Antibody Fv variants against a Myxococcia DUF6968 protein

The starting design was an antibody Fv modelled against a DUF6968 domain-containing protein from Myxococcia, of which the sequence below may be a single domain. Every structure and every effect on binding described here was predicted by computation, and none was measured.

Target: MKGAIASVEIFVAEAGTTEGQRRRLTLTVTAPDRADDGGGWMCRVALADLHRPTAVTGLDSVSALGAAIAQARAWLDALDAQGATLFRDRKGESRFQLE

Starting design: VH: QVQLPESGPRLVKPSETLSLTCSVSGESINGIFIWWTWIRQHPGKGLEWIGNIDYAGDTYYSPSLKTRLTISIDTSKNQFYLRLNSATAADTAVYYCARVHIGKTEDGDIYWTMDVWGQGTTVTVSS VL: DIVMTQSPLSLPVTPGEPASISCRSSQSLVNGYGLTKLDWYLQKPGQSPQLLIYLVSNRFSGVPDRFSGSGSGTYFTLKISRVEAEDVGVYYCMQNLGETDTFGQGTKVEIK

The prefixes H: and L: mark the binder's heavy and light chains, and residues without a prefix belong to the target. Numbering runs sequentially along each chain and follows no antibody scheme.

In the starting model, CDR-H3 lay along the target strand carrying Arg23 and Arg24, making hydrogen bonds through its backbone and a salt bridge through H:Asp109. CDR-H1 and CDR-H2 covered the loop from Leu50 to Arg52 and the helix from Trp75 to Gln82. On the light chain, CDR-L1 reached Arg24, Thr26 and Asp49, while CDR-L3 met Arg52. Each mutant was made from, and compared with, the best design up to that point, called the parent sequence.

The first mutant was H:G108R + L:G98S. H:Gly108 in CDR-H3 had a backbone-to-backbone hydrogen bond with Arg24, and L:Gly98 in CDR-L3 only grazed Arg52. The pair was predicted to be very harmful and was dropped. The binder could not be placed reliably, so there were no new contacts to read. Arginine may have disturbed a close backbone approach that glycine allowed, but the two changes were not separated.

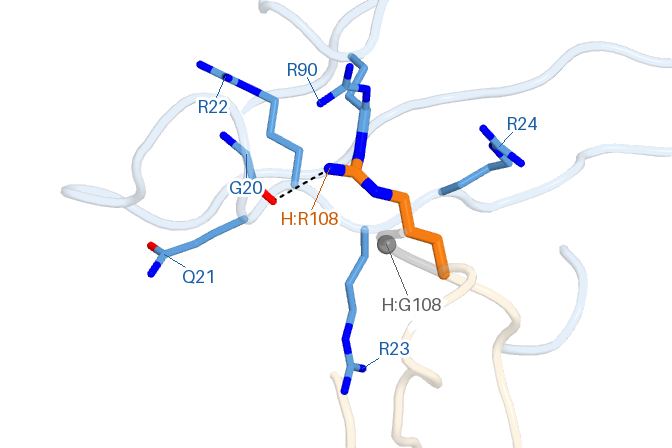
H:G108R near target Gly20 to Arg24 and Arg90, with the old side chain in gray, the new one in orange and the target's residues in blue. In every panel, a dashed line is a polar contact in that particular model; the text counts only contacts that most of the models share.

H:I102D + H:W112H altered two CDR-H3 residues. The backbone of H:Ile102 had hydrogen-bonded to Arg23, and H:Trp112 had rested against Arg52. This mutant came out far behind in the prediction, and the parent sequence stood. Again no dependable binding geometry emerged. Replacing two large hydrophobic side chains with polar ones may have cost the loop its shape or its packing.

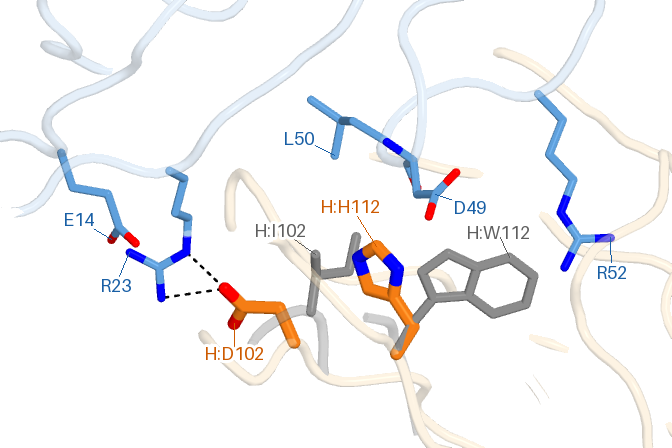
H:I102D + H:W112H with target Glu14, Arg23, Asp49, Leu50 and Arg52.

Next came H:I110N + L:G32L. H:Ile110 in CDR-H3 had packed against Arg23, Leu25, Asp49 and Leu50, whereas L:Gly32 in CDR-L1 had no consistent contact. The mutant was expected to be a much stronger binder and became the parent sequence. H:Asn110 hydrogen-bonded to Arg23 and the Arg24 backbone while staying against Asp49, and L:Leu32 leaned on Thr26. Elsewhere H:Trp35 gained packing with His51, H:Tyr60 bonded to Thr54, and H:Tyr55 traded its bond to the Trp75 backbone for contact with Gln82. An amide probably suited this charged site with exposed backbone better than isoleucine had, and leucine added surface, though neither change could be credited alone.

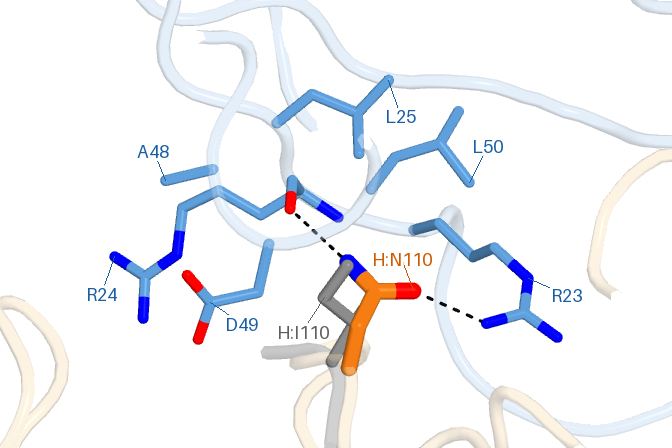
H:I110N among target Arg23, Arg24, Leu25, Ala48, Asp49 and Leu50.

L:N96S shortened a CDR-L3 residue that had made no lasting contact with the target. The result was a poorer predicted binder, which was set aside. Serine made no lasting contact either, and H:Tyr55 slipped off Gln82. The contacts offered little explanation, although the asparagine may have helped to shape its loop.

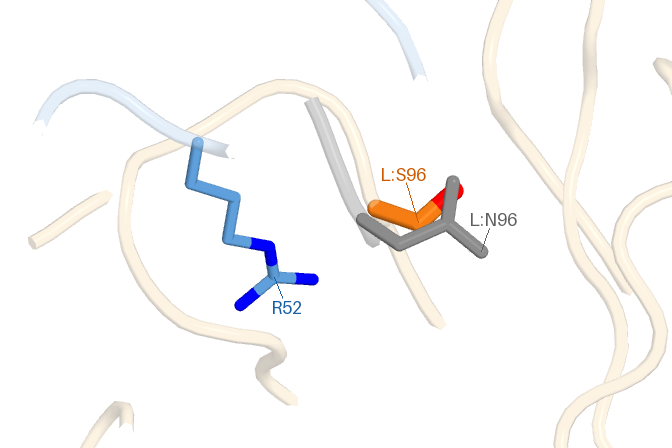
L:N96S shown with target Arg52.

H:E106N removed a charge from a CDR-H3 position that just brushed Gln21. It was predicted to be harmless but brought no gain, so glutamate stayed. Asparagine brushed Gln21 in the same way, suggesting that the charge mattered little at this edge of the interface.

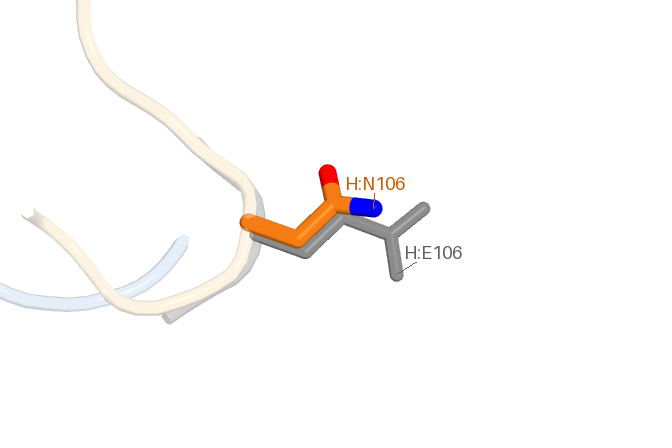
H:E106N, with no target residue near enough to draw.

In L:Y33L + L:T100S, the CDR-L1 tyrosine had packed against Arg24 and hydrogen-bonded to both the side chain and backbone of Thr26. L:Thr100 in CDR-L3 had only skimmed Arg52. The mutant came out behind in the prediction and was not kept. L:Leu33 made only glancing contact with Arg24, Thr26 and Ala48, while L:Ser100 behaved like the threonine. H:Trp35 lost His51, and H:Tyr55 moved from Gln82 back to the Trp75 backbone. Loss of the tyrosine's reach and hydroxyl seemed the likelier cause, though this pair could not establish it.

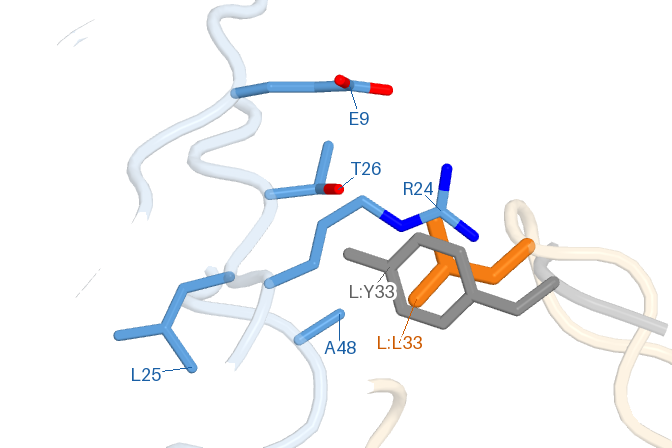
L:Y33L beside target Glu9, Arg24, Leu25, Thr26 and Ala48.

H:D54N turned a CDR-H2 aspartate, which had hydrogen-bonded to His51, into its neutral amide. The change was predicted to be helpful and entered the parent sequence. H:Asn54 hardly touched His51, so no new contact accounted for the gain. One possibility was that stripping water from the carboxylate had cost more than its hydrogen bond repaid.

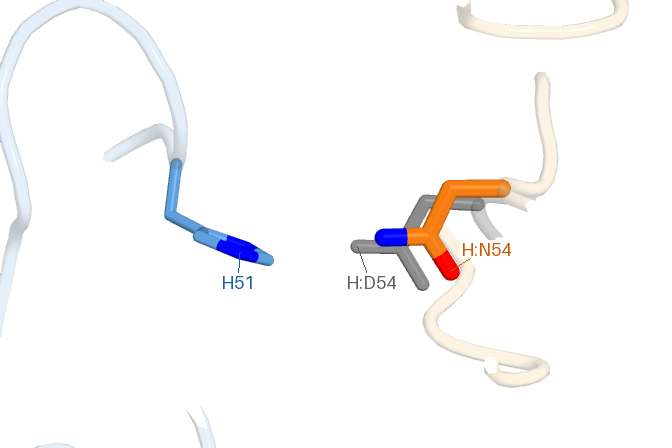
H:D54N next to target His51.

H:K104L + H:W112R returned to CDR-H3. H:Lys104 had lain against Gln21 and Arg23 and bonded to the Gln21 backbone, while H:Trp112 had bonded to the Asp49 backbone and packed against Arg52. The mutant came out about level in the prediction, leaving the parent sequence unchanged. H:Leu104 kept only the Arg23 packing. H:Arg112 bonded to the backbones of Asp49 and Leu50 and still met Arg52, but brought positive charge close to it. New contacts formed with Leu79 and Gln82, while CDR-H3 lost backbone hydrogen bonds to Arg23, Arg24 and Arg90. Gains and losses plausibly cancelled.

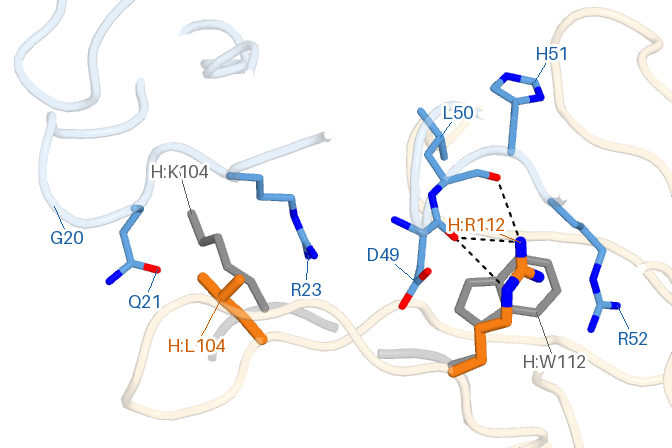
H:K104L + H:W112R with target Gly20, Gln21, Arg23 and Asp49 to Arg52.

H:D58T + H:Y60W changed CDR-H2, where H:Asp58 had rested on His51. H:Tyr60 had packed against Arg52 and hydrogen-bonded to its backbone and to Thr54. This mutant was expected to be a far weaker binder and was discarded. H:Thr58 scarcely reached Thr54, and H:Trp60 kept the Arg52 packing without the hydrogen bonds. H:Trp35 lost His51 and H:Tyr55 lost Ala78 and Gln82, although H:Ile32 picked up Leu50, Ala78 and Leu79. The bulkier indole probably could not reproduce the tyrosine's polar contacts, but the threonine may also have contributed.

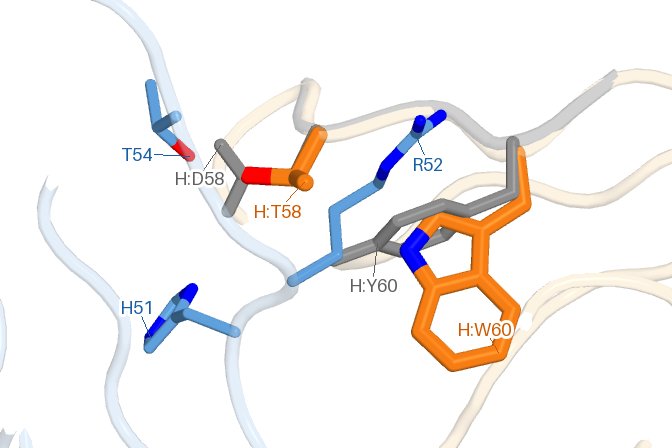
H:D58T + H:Y60W near target His51, Arg52 and Thr54, with the old binder laid onto the new pose.

L:Y33R replaced the tyrosine that by then packed against Arg24 and hydrogen-bonded to Thr26 and to the backbones of Thr26 and Ala48. It was predicted to be harmless, with no advantage, and was not carried forward. L:Arg33 still lay against Arg24, despite their like charges, and formed a salt bridge with Glu9. That bridge may have made up for the lost hydrogen bonds.

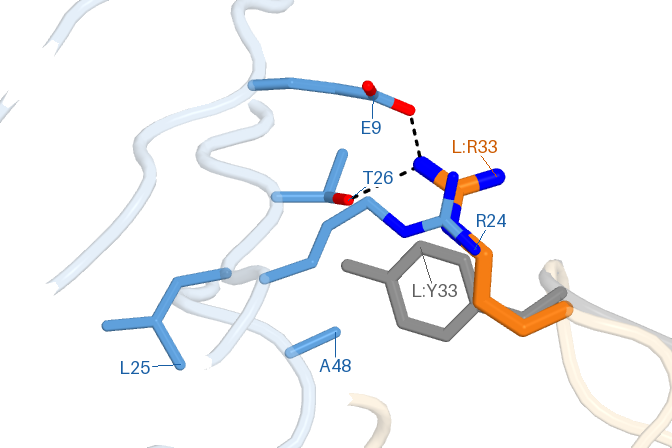
L:Y33R with target Glu9, Arg24, Leu25, Thr26 and Ala48.

H:E106L + L:D101Q removed two acids, one at the fringe of Gln21 and the other, in CDR-L3, salt-bridged to Arg52. The pair was predicted to be harmful, so both acids stayed. H:Leu106 made a backbone-to-backbone hydrogen bond with Gln21, but L:Gln101 only grazed Arg52. CDR-H2 lost contacts with His51, Ala78 and Gln82, while other heavy-chain residues gained packing on Leu79 and Arg23. Because removing the charge at H:106 had earlier made little difference, the broken salt bridge was the more likely cause.

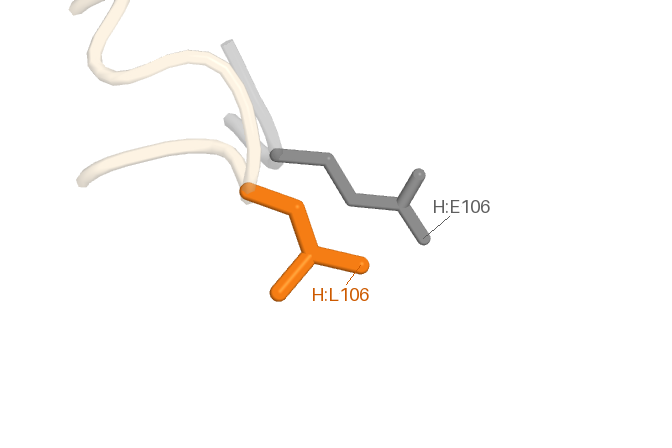
H:E106L, with no target residue within drawing distance.

L:Y33L was then made alone, at the tyrosine contacting Arg24, Thr26 and Ala48. It gave a poorer predicted binder, and tyrosine was retained. Leucine packed against Arg24 but made no hydrogen bonds. Its neighbor L:Leu32 lost Thr26, and H:Tyr55 lost its bond to Ala78. Taken with the arginine result, this suggested that the position needed a long side chain able to reach a polar partner.

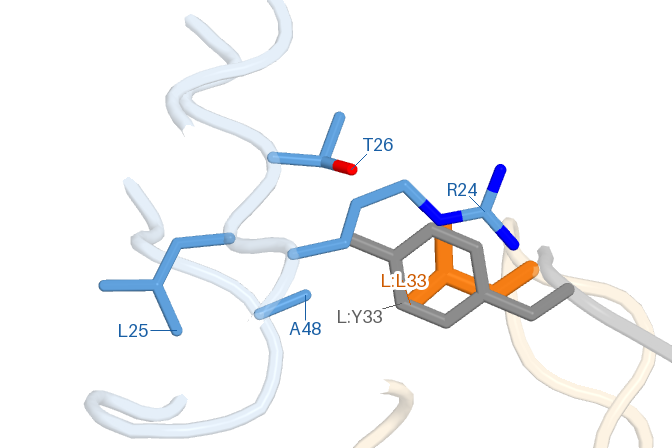
L:Y33L with target Arg24, Leu25, Thr26 and Ala48.

L:L32G + L:G98R took away the leucine lying on Thr26 and replaced a glycine whose backbone now hydrogen-bonded to Arg52. In the prediction the mutant came out behind, and it was dropped. L:Gly32 had no consistent contact, and L:Arg98 merely kept the backbone bond. H:Trp35 and H:Tyr55 lost contacts as CDR-H1 gained some on the helix. The missing leucine packing may have been responsible, or an added positive charge may have suited this arginine-rich surface poorly.

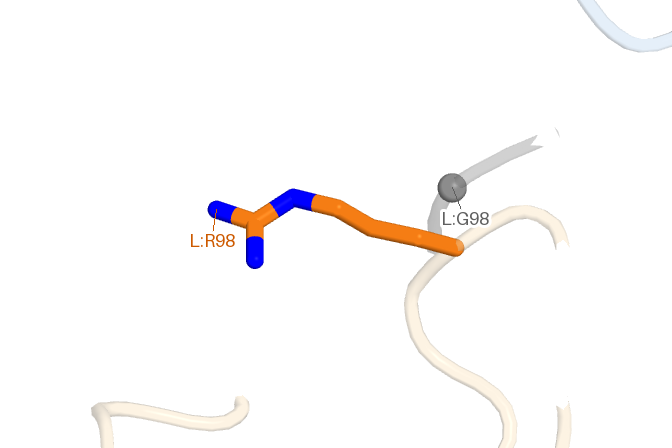
L:G98R, with no target residue close enough to appear.

H:Y55P + L:G98L involved the same glycine, with its backbone bond to Arg52, and a CDR-H2 tyrosine that had bonded to the Ala78 backbone and packed against Gln82. This mutant came out ahead in the prediction and became the parent sequence. L:Leu98 kept the backbone bond and settled against Arg44 and Pro53, while H:Pro55 only brushed Gln82. H:Tyr60 shifted its packing from Arg52 to Thr54, and H:Ile32 reached Glu14. CDR-H3 lost bonds to Gln21 and Arg90, and H:Lys104 came near the like charge of Arg23. Leucine's nonpolar packing may have outweighed the lost helix contacts, though proline could also have helped by stiffening its loop.

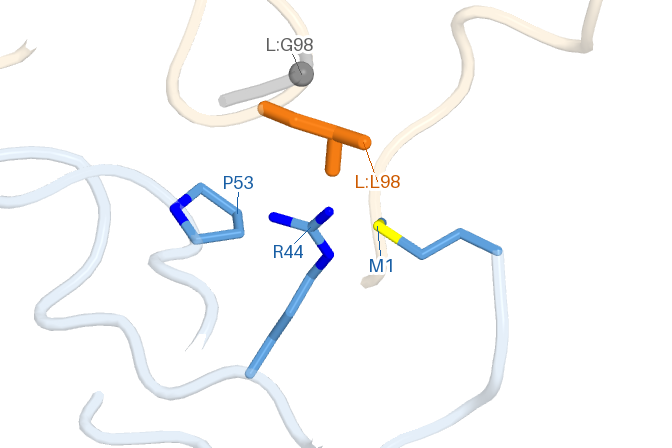
L:G98L near target Met1, Arg44 and Pro53, with the old binder laid onto the new pose.

H:D58Y put an aromatic ring in place of the CDR-H2 aspartate resting on His51. The mutant was expected to bind about as well as the parent sequence, which was kept. H:Tyr58 packed against His51 and Trp75 and bonded to the Ala74 backbone, and H:Tyr60 regained its packing on Arg52. The contacts did not explain why these additions brought no benefit.

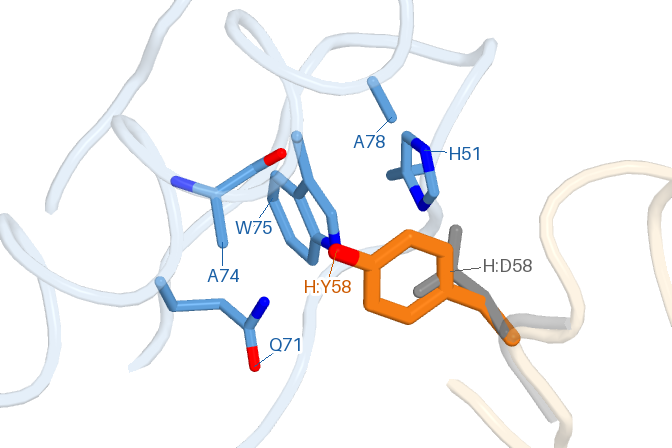
H:D58Y with target His51, Gln71, Ala74, Trp75 and Ala78.

The best design overall carried H:D54N + H:Y55P + H:I110N + L:G32L + L:G98L. It was a far better predicted binder than the starting design, and its interface was modelled with confidence.

Final design: VH: QVQLPESGPRLVKPSETLSLTCSVSGESINGIFIWWTWIRQHPGKGLEWIGNINPAGDTYYSPSLKTRLTISIDTSKNQFYLRLNSATAADTAVYYCARVHIGKTEDGDNYWTMDVWGQGTTVTVSS VL: DIVMTQSPLSLPVTPGEPASISCRSSQSLVNLYGLTKLDWYLQKPGQSPQLLIYLVSNRFSGVPDRFSGSGSGTYFTLKISRVEAEDVGVYYCMQNLLETDTFGQGTKVEIK

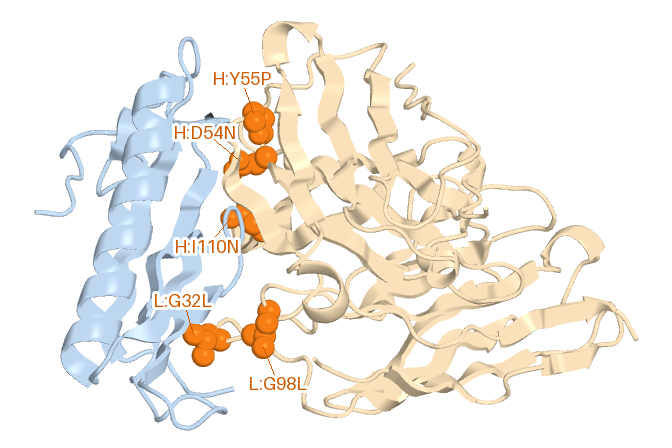
The whole final complex, with the target in pale blue, the binder in pale orange and the side chains that differ from the start as orange spheres.

The predictions favored a binder that held both the strand from Arg23 to Thr28 and the stretch from Ala48 to Thr54, largely through hydrogen bonds and complementary charges. In the final model H:Asp109 paired with Arg24, L:Asp101 with Arg52, L:Glu99 with Arg44 and L:Lys37 with Asp49. The CDR-H3 backbone, including H:Ile102 and H:Gly108, bonded to Arg23 and Arg24. H:Trp35, H:Tyr60, H:Trp112 and L:Tyr33 each combined packing with hydrogen bonding, and arginine was tolerated at L:33 and, alongside H:K104L, at H:112.

The favored designs had neutral amides at H:54 and H:110, leucines at L:32 and L:98 and proline at H:55, although only H:Asn54 was tested alone. Extra contact with the target helix did not reliably help. The predictions argued against leucine at L:33 and serine at L:96. With the caution due to paired changes, they also argued against neutralizing L:Asp101, against L:L32G + L:G98R, and most strongly against H:G108R + L:G98S, H:I102D + H:W112H and H:D58T + H:Y60W.